# Side-chain substitutions in a minibinder against a MarR family regulator

The target was a MarR family transcriptional regulator from Acidimicrobiales, and the sequence used may represent one domain of it.

Target sequence: MDDHSADDVDLSTSADIDRLRVALIRVSRRIRTQARGDFSPSQLAVLGTIINHEPLTNSEIAEREHVRASTTSKIVDTLERAGLVRRTPDPDDRRRVQISVTDDGQVYADEVRAAGRTWLARQLEALDAGDVAIIGAAVPALERLLIGEPD

Starting binder, 73 residues: EPVTPAERRRFLEAYYDLKRTYDAVKREGRVTPEDLLDLREGLFDLEDYVEMLGPEFERLVADFIAEVKVIVR

The two are predicted to dock like this:
């Protein structure tokens, strides 16, 4: 099947919207796997949330991720066992436990971001300048799609 | 405690995206290296959700996961 008209994506149709969704998913997966992921997408998402908003309680993480507290607790347990996060008592309420990133957790997250960035930069170098410009121009619009969504 | 709407949505999206890739591979009758990457990554995502959500979700997709694993071995 020739795709000479495939570049004329009309996002007013369900099929073309699904094409965009699939393209975004596939690119995101390739970026994520460049760091030789020992951790699942859910575990990496939680780690990123902790890095960006630490210190957080388990409940605050669950709220930001839109998941059950029990799900978050399992993920935090895994990250803590790997040495990427730590639990410490909340100085203002001893019944509360705060979660923060360790030095190793920050290093790991930096490595993940660097590997994905390197892969993406290499892929962009292989595209022609017109395609690169189109992708660059689309970034602010894609960011606006997230207005009203949780972190 | 029941799963949240977001957890349910993420599970279903992971399932249907992997199934779409799997069905396309079965129609083609061959598996490219890119197909293998897509299947492995999609399987990894789906297995993450079933581990987090529990055995009832695992039972829902156990046979499908086994079918995908035959292809990616």
């Amino acid at each position: 099947m020739d795709d000479h008209s495939a570049d004329d994506v009309d996002l007013s149709t369900s099929a073309d919207i699904d094409r965009l969704r699939v393209a975004l998913i596939r690119v995101s997966r390739r970026i994520r796997t460049q760091a030789r992921g020992d951790f699942s997408p859910s575990q990496l998402a939680v780690l990123g949330t902790i890095i960006n908003h630490e210190p957080l309680t388990n409940s605050e993480i669950a709220e930001r991720e839109h998941v059950r507290a029990s799900t978050t607790s399992k993920i935090v347990d895994t990250l803590e066992r790997a040495g990427l996060v730590r639990r410490t008592p909340d100085p203002d309420d001893r019944r509360r436990v705060q979660i923060s990133v360790t030095d190793d957790g920050q290093v790991y997250a930096d490595e993940v971001r660097a590997a994905g960035r390197t892969w993406l930069a290499r892929q962009l170098e292989a595209l022609d300048a017109g395609d690169v410009a189109i992708i660059g121009a689309a970034v602010p619009a894609l960011e606006r799609l997230l207005i009203g969504e949780p972190d | 405690e029941p799963v949240t709407p977001a957890e349910r949505r993420r599970f279903l999206e992971a399932y249907y995206d992997l199934k779409r890739t799997y069905d396309a591979v079965k129609r083609e009758g061959r598996v490219t290296p890119e197909d293998l990457l897509d299947l492995r990554e999609g399987l990894f995502d789906l297995e993450d959700y079933v581990e987090m959500l529990g055995p009832e979700f695992e039972r829902l997709v156990a046979d499908f996961i086994a079918e995908v694993k035959v292809i990616v071995r």

The target site comprised an arginine-rich helical stretch from Arg21 to Thr33, a small patch formed by Ser40, Pro41 and Ser42, and the loop from His66 to Arg68 with its flanking helical residues. All structures and all effects of sequence changes were inferred by computation, and none was measured. Each mutant was made from the best design so far, called the current lead, and compared with it.

## Mutant 1: Met52→Asn

For the Met52→Asn variant, the interface was predicted to bind better. Met52, in the binder's second helix, had rested against target Thr71 and Ile75, with a backbone hydrogen bond to Arg68. Asparagine gave up Ile75, kept the other contacts and added a hydrogen bond to target Ser42. A short amide probably suited this hydroxyl-bearing surface better than a long nonpolar chain. The mutant became the current lead.

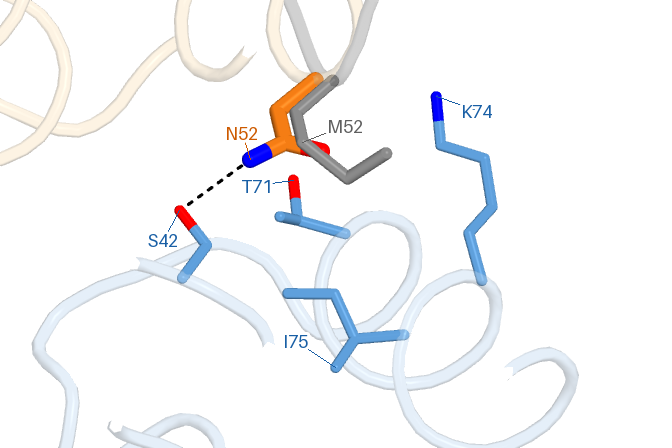
Binder Met52→Asn, with the old side chain in gray, the new in orange, and target Ser42, Thr71, Lys74 and Ile75 in blue. Dashes in these pictures mark polar contacts in a single prediction; some don't hold up in repeat predictions, and the text doesn't count them.

## Mutant 2: Glu41→Ser

With Glu41→Ser, the complex was expected to form about as readily as before. In the lead's second helix, Glu41 lay against target Arg29 and Thr33. Serine reached only Arg29, while binder Asp48 gained a contact with target Ser42. Neither the length nor the charge of glutamate seemed essential here, and the lead was unchanged.

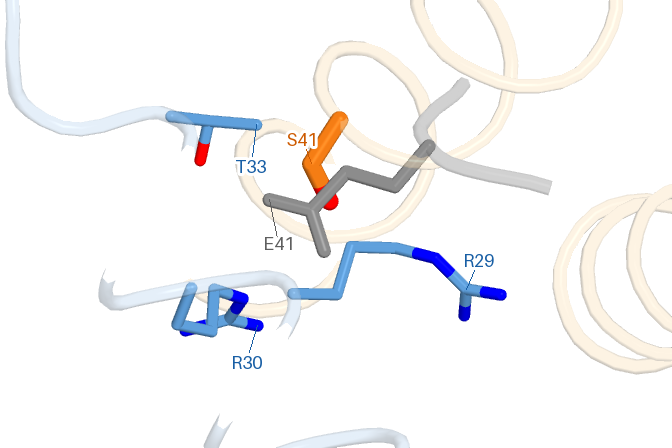
Binder Glu41→Ser with target Arg29, Arg30 and Thr33.

## Mutant 3: Glu7→Asp

Variant Glu7→Asp behaved in the model as a severely compromised binder. From the binder's first helix, Glu7 had contacted target Val67 and Arg68, formed a salt bridge with Arg68, and hydrogen-bonded to both the Arg68 backbone and Thr71. The mutant could not be placed reliably on the target. Aspartate preserves the charge but is one methylene shorter, which suggested that reach mattered. Glu7 was retained.

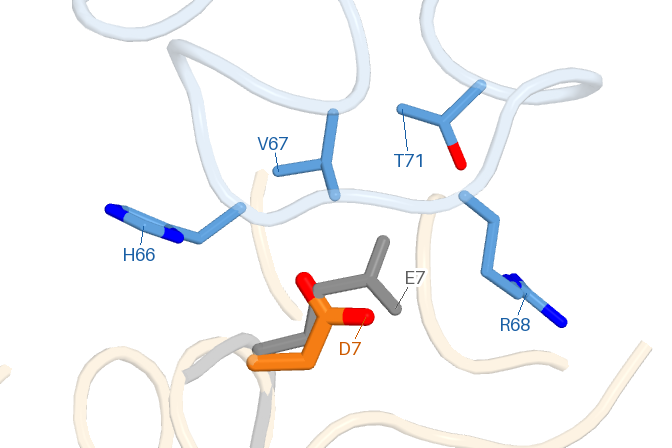
Binder Glu7→Asp with target His66, Val67, Arg68 and Thr71.

## Mutant 4: Thr4→Gly

Thr4→Gly was predicted to give a much poorer binder than the lead. Thr4, in the binder's N-terminal loop, had nestled against target His66, Val67 and Arg68 and hydrogen-bonded to the His66 backbone. No dependable binding mode emerged with glycine. Removing the side chain probably sacrificed this fit and may also have made the loop more flexible, so threonine stayed.

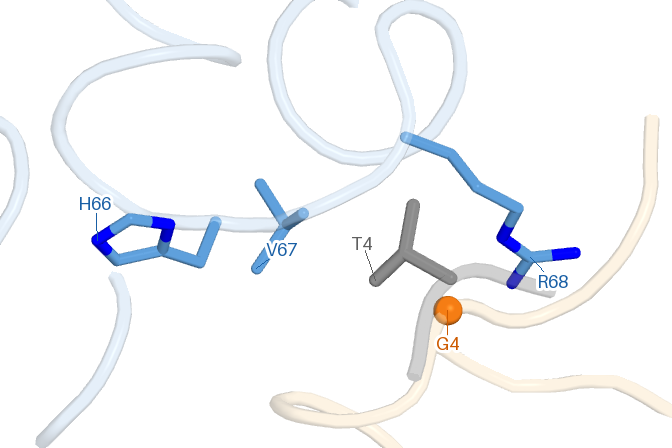
Binder Thr4→Gly with target His66, Val67 and Arg68.

## Mutant 5: Glu7→Tyr

Checked in silico, Glu7→Tyr looked like a major downgrade. The position of the mutant on the target was too uncertain for its contacts to be read. A bulky, neutral ring presumably could not replace the binder carboxylate that had linked target Arg68 and Thr71. The substitution was discarded.

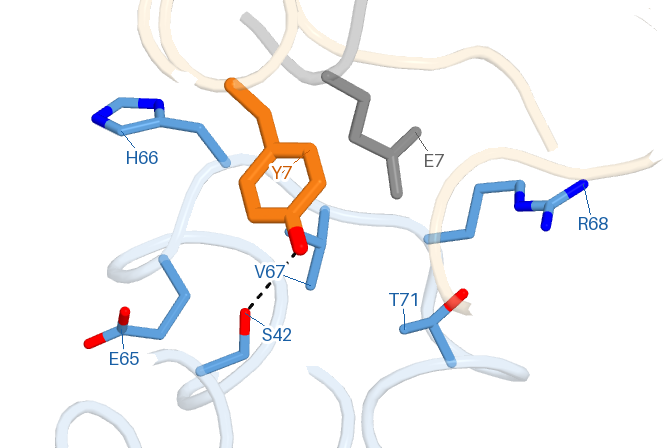
Binder Glu7→Tyr with target Ser42, Glu65, His66, Val67, Arg68 and Thr71.

## Mutant 6: Phe44→Val

Phe44→Val tightened the binder's predicted grip. Phe44, in the second helix, had covered target Phe39, Ser40 and Pro41, whereas valine touched only Pro41. Elsewhere, binder Glu41 gained a contact and a salt bridge with target Arg30, and binder Asp48 settled against Ser42. The smaller side chain may have let the helix seat more favorably, despite making fewer contacts itself. This mutant, carrying Asn52 and Val44, became the current lead.

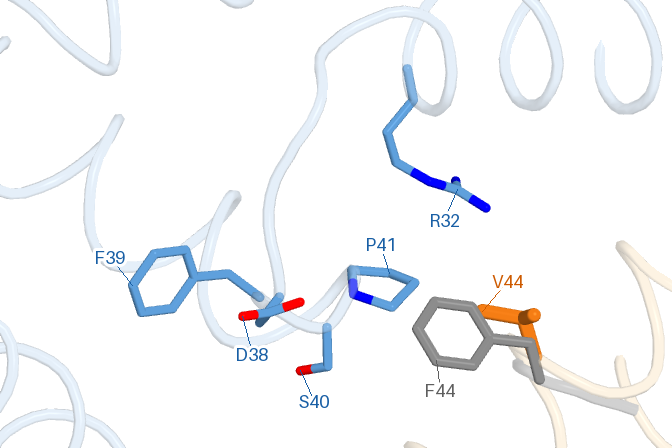
Binder Phe44→Val with target Arg32, Asp38, Phe39, Ser40 and Pro41.

## Mutant 7: Asn52→Glu

For the Asn52→Glu variant, computed binding was far worse. Glutamate kept the backbone hydrogen bond to target Arg68 and lay against Thr71 and Ile75, much as methionine had, but lost the hydrogen bond to Ser42. Both longer residues thus missed Ser42, and glutamate may have paid a further penalty for bringing a charge beside nonpolar Ile75. Asn52 was kept.

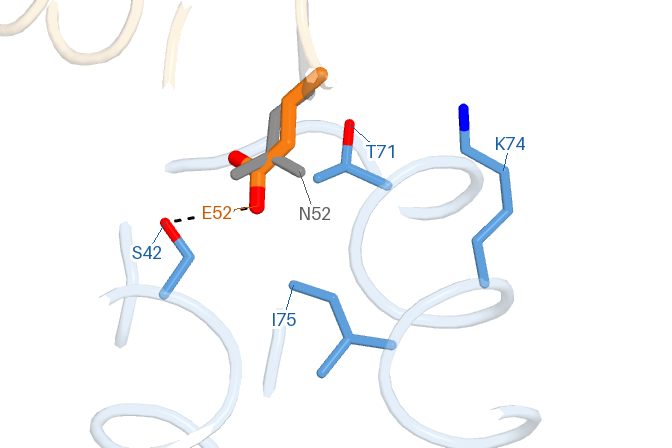
Binder Asn52→Glu with target Ser42, Thr71, Lys74 and Ile75.

## Mutant 8: Glu41→Asp

With Glu41→Asp, the complex was predicted to form about as readily as the lead's. Aspartate preserved the contact with target Arg29 and the salt bridge to Arg30, losing only the close packing against Arg30. Together with the serine result, this suggested a tolerant position. The lead kept Glu41.

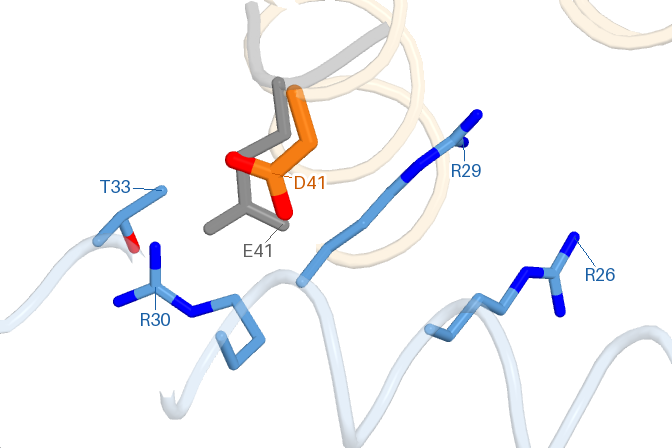
Binder Glu41→Asp with target Arg26, Arg29, Arg30 and Thr33.

## Mutant 9: Glu7→Tyr

Variant Glu7→Tyr, now made in the lead carrying Val44, was modelled as a badly impaired binder. This time its contacts could be read. Tyrosine leaned on target His66 and Val67 but lost glutamate's bonds to Arg68 and Thr71, and binder Thr4 lost touch with Val67 and Arg68. New interactions of binder Glu41 with target Thr33, and of the Asn52 backbone with Thr71, apparently could not compensate. Glu7 remained.

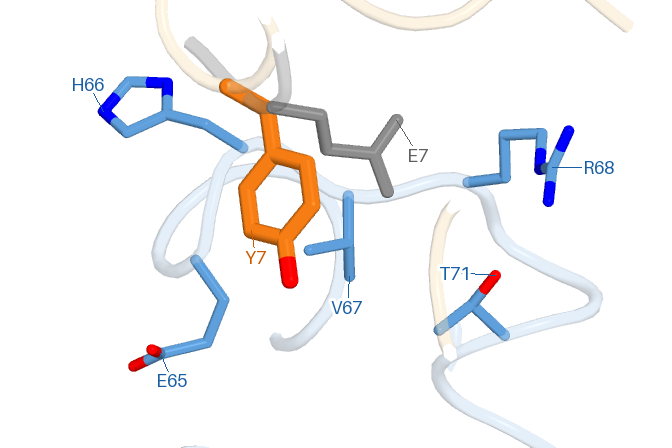
Binder Glu7→Tyr with target Glu65, His66, Val67, Arg68 and Thr71.

## Mutant 10: Arg20→His

Arg20→His was predicted to be on par with the lead. Arg20, in the binder's first helix, had placed its positive charge near target Arg21, while histidine made no persistent contact. Removing the like-charge pair brought no clear benefit, perhaps because flexible arginines in water repel only weakly. The substitution was not adopted.

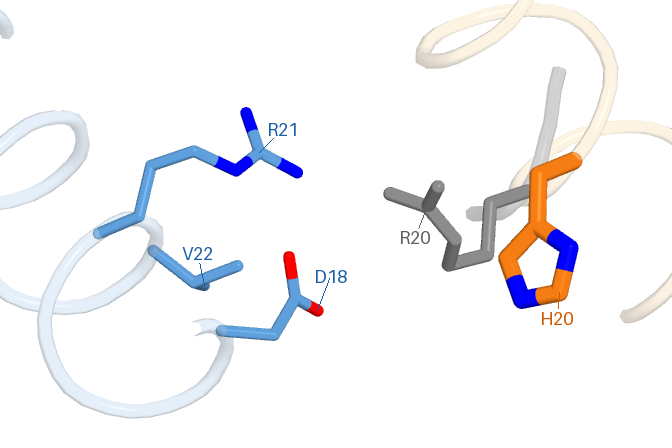
Binder Arg20→His with target Asp18, Arg21 and Val22.

## Mutant 11: Asp45→Phe

In the calculations, Asp45→Phe looked like an upgrade. Asp45, in the second helix, had touched target Arg29 and formed salt bridges with Arg29 and Arg32. Phenylalanine instead packed against both arginines, Thr33 and Pro41. Meanwhile, binder Asp17 switched its salt bridge from target Arg21 to Arg29.

Arginine offers an aromatic ring both an aliphatic stem and a flat cationic group to lie against. Such packing, with Asp17 now balancing Arg29, plausibly outweighed the lost ion pairs. Phe45 joined Val44 and Asn52 in the current lead.

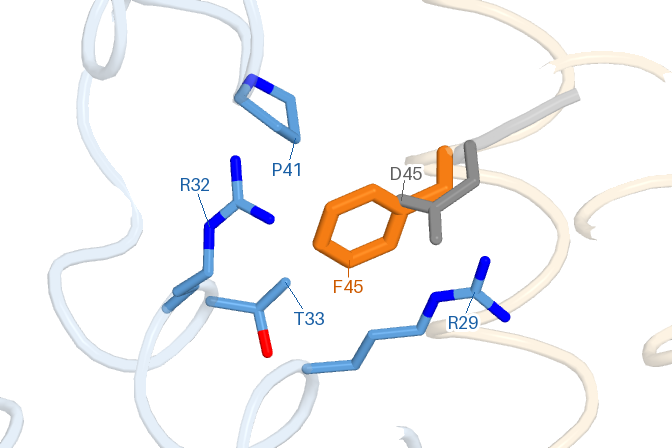
Binder Asp45→Phe with target Arg29, Arg32, Thr33 and Pro41.

## Mutant 12: Tyr49→His

Tyr49→His greatly loosened the predicted grip, and the mutant found no convincing position on the target. Tyr49, in the binder's second helix, had only grazed target Ser42, so its contacts did not explain the loss. A role in supporting the binder's own structure was possible but unproven. Tyrosine was retained.

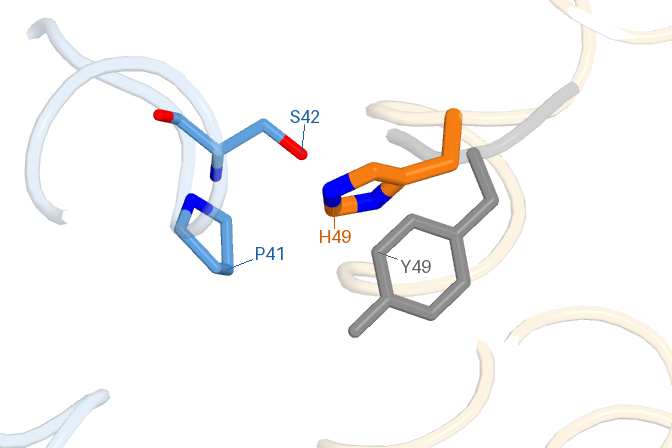
Binder Tyr49→His, laid onto the earlier design's pose, with target Pro41 and Ser42.

## Mutant 13: Glu1→Gln

For the Glu1→Gln variant, predicted binding was essentially unchanged. The binder's N-terminal glutamate had lain against target Arg68 and hydrogen-bonded to Ser70. Glutamine merely brushed Arg68, while binder Glu51 gained a backbone hydrogen bond to target Lys74. Contacts at a mobile chain end probably contributed little, and the lead stood.

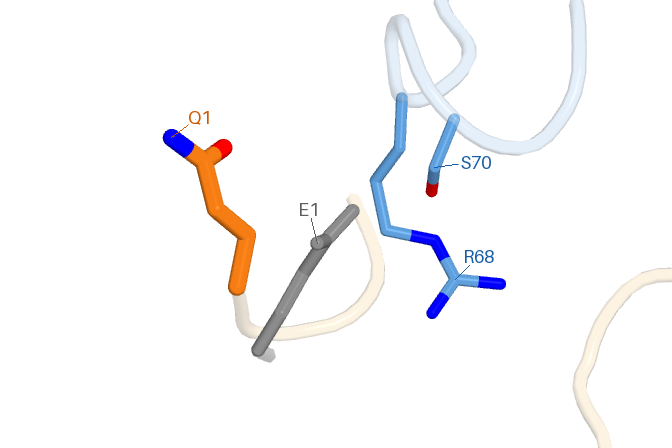
Binder Glu1→Gln with target Arg68 and Ser70.

## Mutant 14: Glu7→Ala

With Glu7→Ala, the complex was expected to form far less readily. Alanine only skimmed target His66, giving up the contacts with Val67, Arg68 and Thr71. Binder Thr4 also lost Arg68, although Glu1 gained a hydrogen bond to the target Ser70 backbone. Since small, aromatic and shorter acidic replacements had all fared badly, the position appeared to need both charge and length. Glu7 stayed.

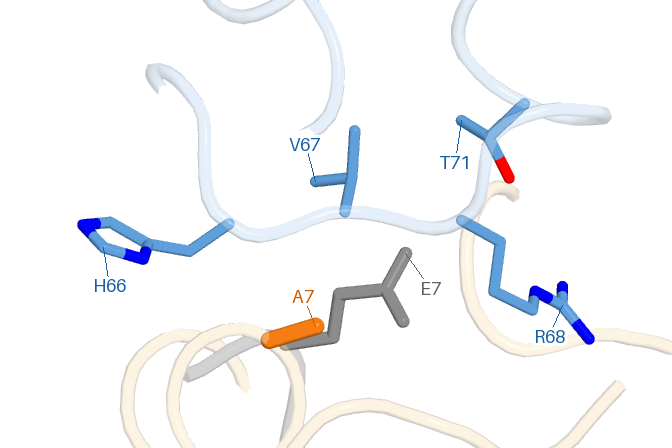
Binder Glu7→Ala with target His66, Val67, Arg68 and Thr71.

## Mutant 15: Ala6→Asp

Variant Ala6→Asp was modelled as roughly equivalent to the lead. Ala6, in the binder's first helix, had touched target His66, and aspartate kept this contact while adding a hydrogen bond. The new bond may only have repaid the cost of stripping water from the carboxylate. The lead kept alanine.

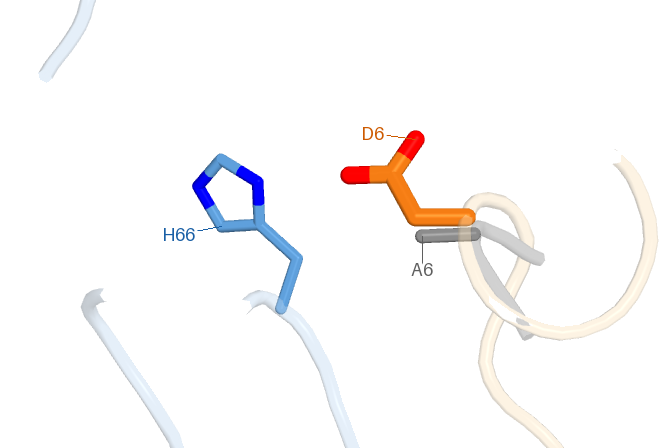
Binder Ala6→Asp with target His66.

## Mutant 16: Asp38→Glu

Asp38→Glu was predicted to bind about as well as the lead. From the binder's second helix, either acid formed a salt bridge with target Arg26, and the longer glutamate also rested against it. Binder Arg20, however, came near the like charge of Arg26. These changes were probably minor or offsetting, and binder Asp38 was retained.

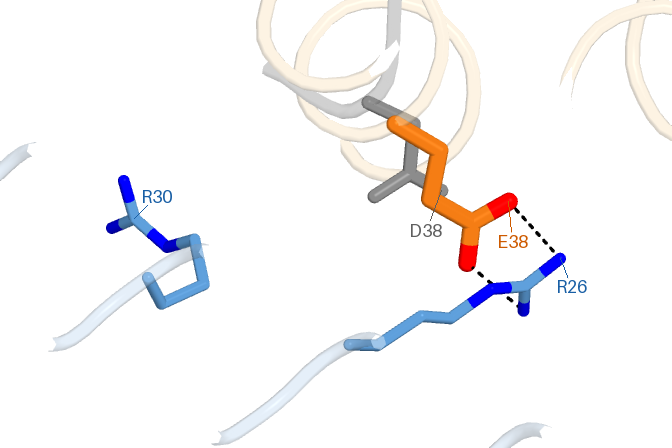
Binder Asp38→Glu with target Arg26 and Arg30.

## Mutant 17: Asp48→Tyr

Tested computationally, Asp48→Tyr looked like a severe setback. Asp48, in the binder's second helix, had fitted against target Ser40, Pro41 and Ser42, hydrogen-bonding to both serines and to the Ser42 backbone. No reliable complex was obtained with tyrosine. A compact carboxylate can accept several hydrogen bonds at once, whereas the large ring probably broke this network and crowded the patch. Asp48 was kept.

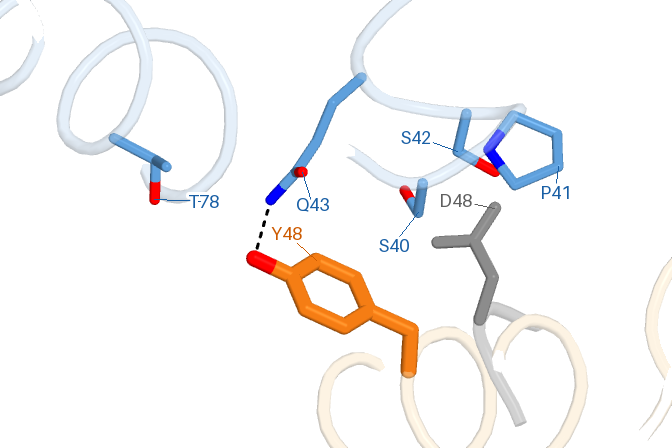
Binder Asp48→Tyr with target Ser40, Pro41, Ser42, Gln43 and Thr78.

## Mutant 18: Asp38→Asn

Asp38→Asn left the binder's predicted grip about as it was. Asparagine lost the salt bridge to target Arg26 but still lay against that residue. As both a longer acid and a neutral amide were tolerated, this ion pair appeared dispensable. The lead was unchanged.

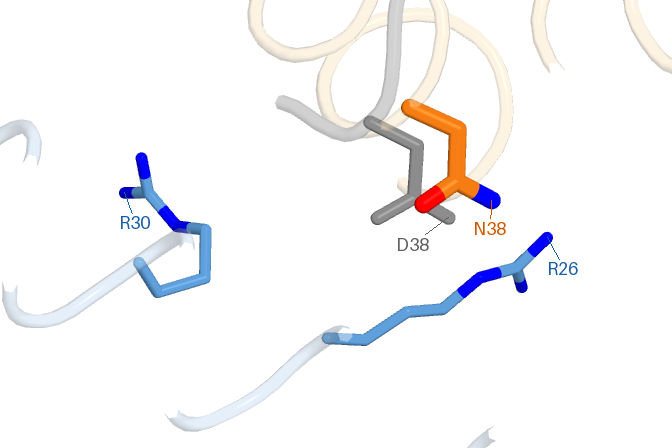
Binder Asp38→Asn with target Arg26 and Arg30.

## The final design and the target's preferences

The best design was mutant 11, which combined Phe44→Val, Asp45→Phe and Met52→Asn. It was predicted to bind far better than the starting design, and its interface was modelled with confidence.

Final binder: EPVTPAERRRFLEAYYDLKRTYDAVKREGRVTPEDLLDLREGLVFLEDYVENLGPEFERLVADFIAEVKVIVR

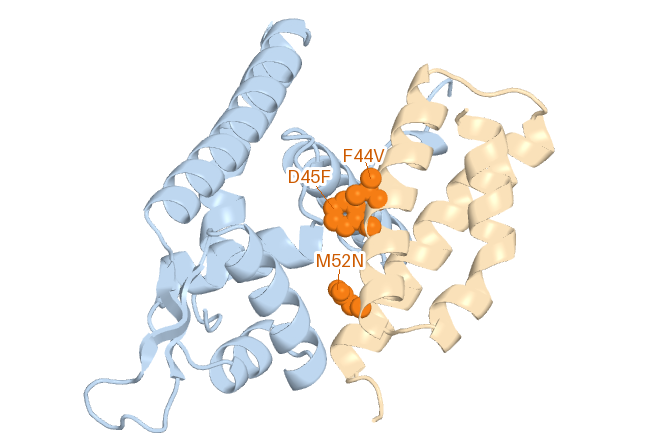
The final complex, with the target in pale blue, the binder in pale orange and the side chains that differ from the start as orange spheres.

The predictions favored two polar anchors. In the first, binder Thr4 and Glu7 held the target's His66–Arg68 loop, with a full-length glutamate reaching Arg68 and Thr71. In the second, a compact acid at binder position 48 bonded to target Ser40 and Ser42, supported by a short amide at position 52. Nearby, the models preferred valine to phenylalanine at binder position 44, against target Pro41, and an aromatic ring at position 45, against Arg29, Arg32, Thr33 and Pro41. Tyr49 was also worth preserving, for reasons that remained unclear.

Binder positions 1, 6, 20, 38 and 41 accepted the substitutions tried without clear predicted gain or loss, so the target's many arginines did not make every salt bridge valuable. The changes to avoid, on these predictions, were glycine at binder position 4, a shorter or uncharged residue at 7, a bulky ring at 48, histidine at 49 and a long acidic side chain at 52.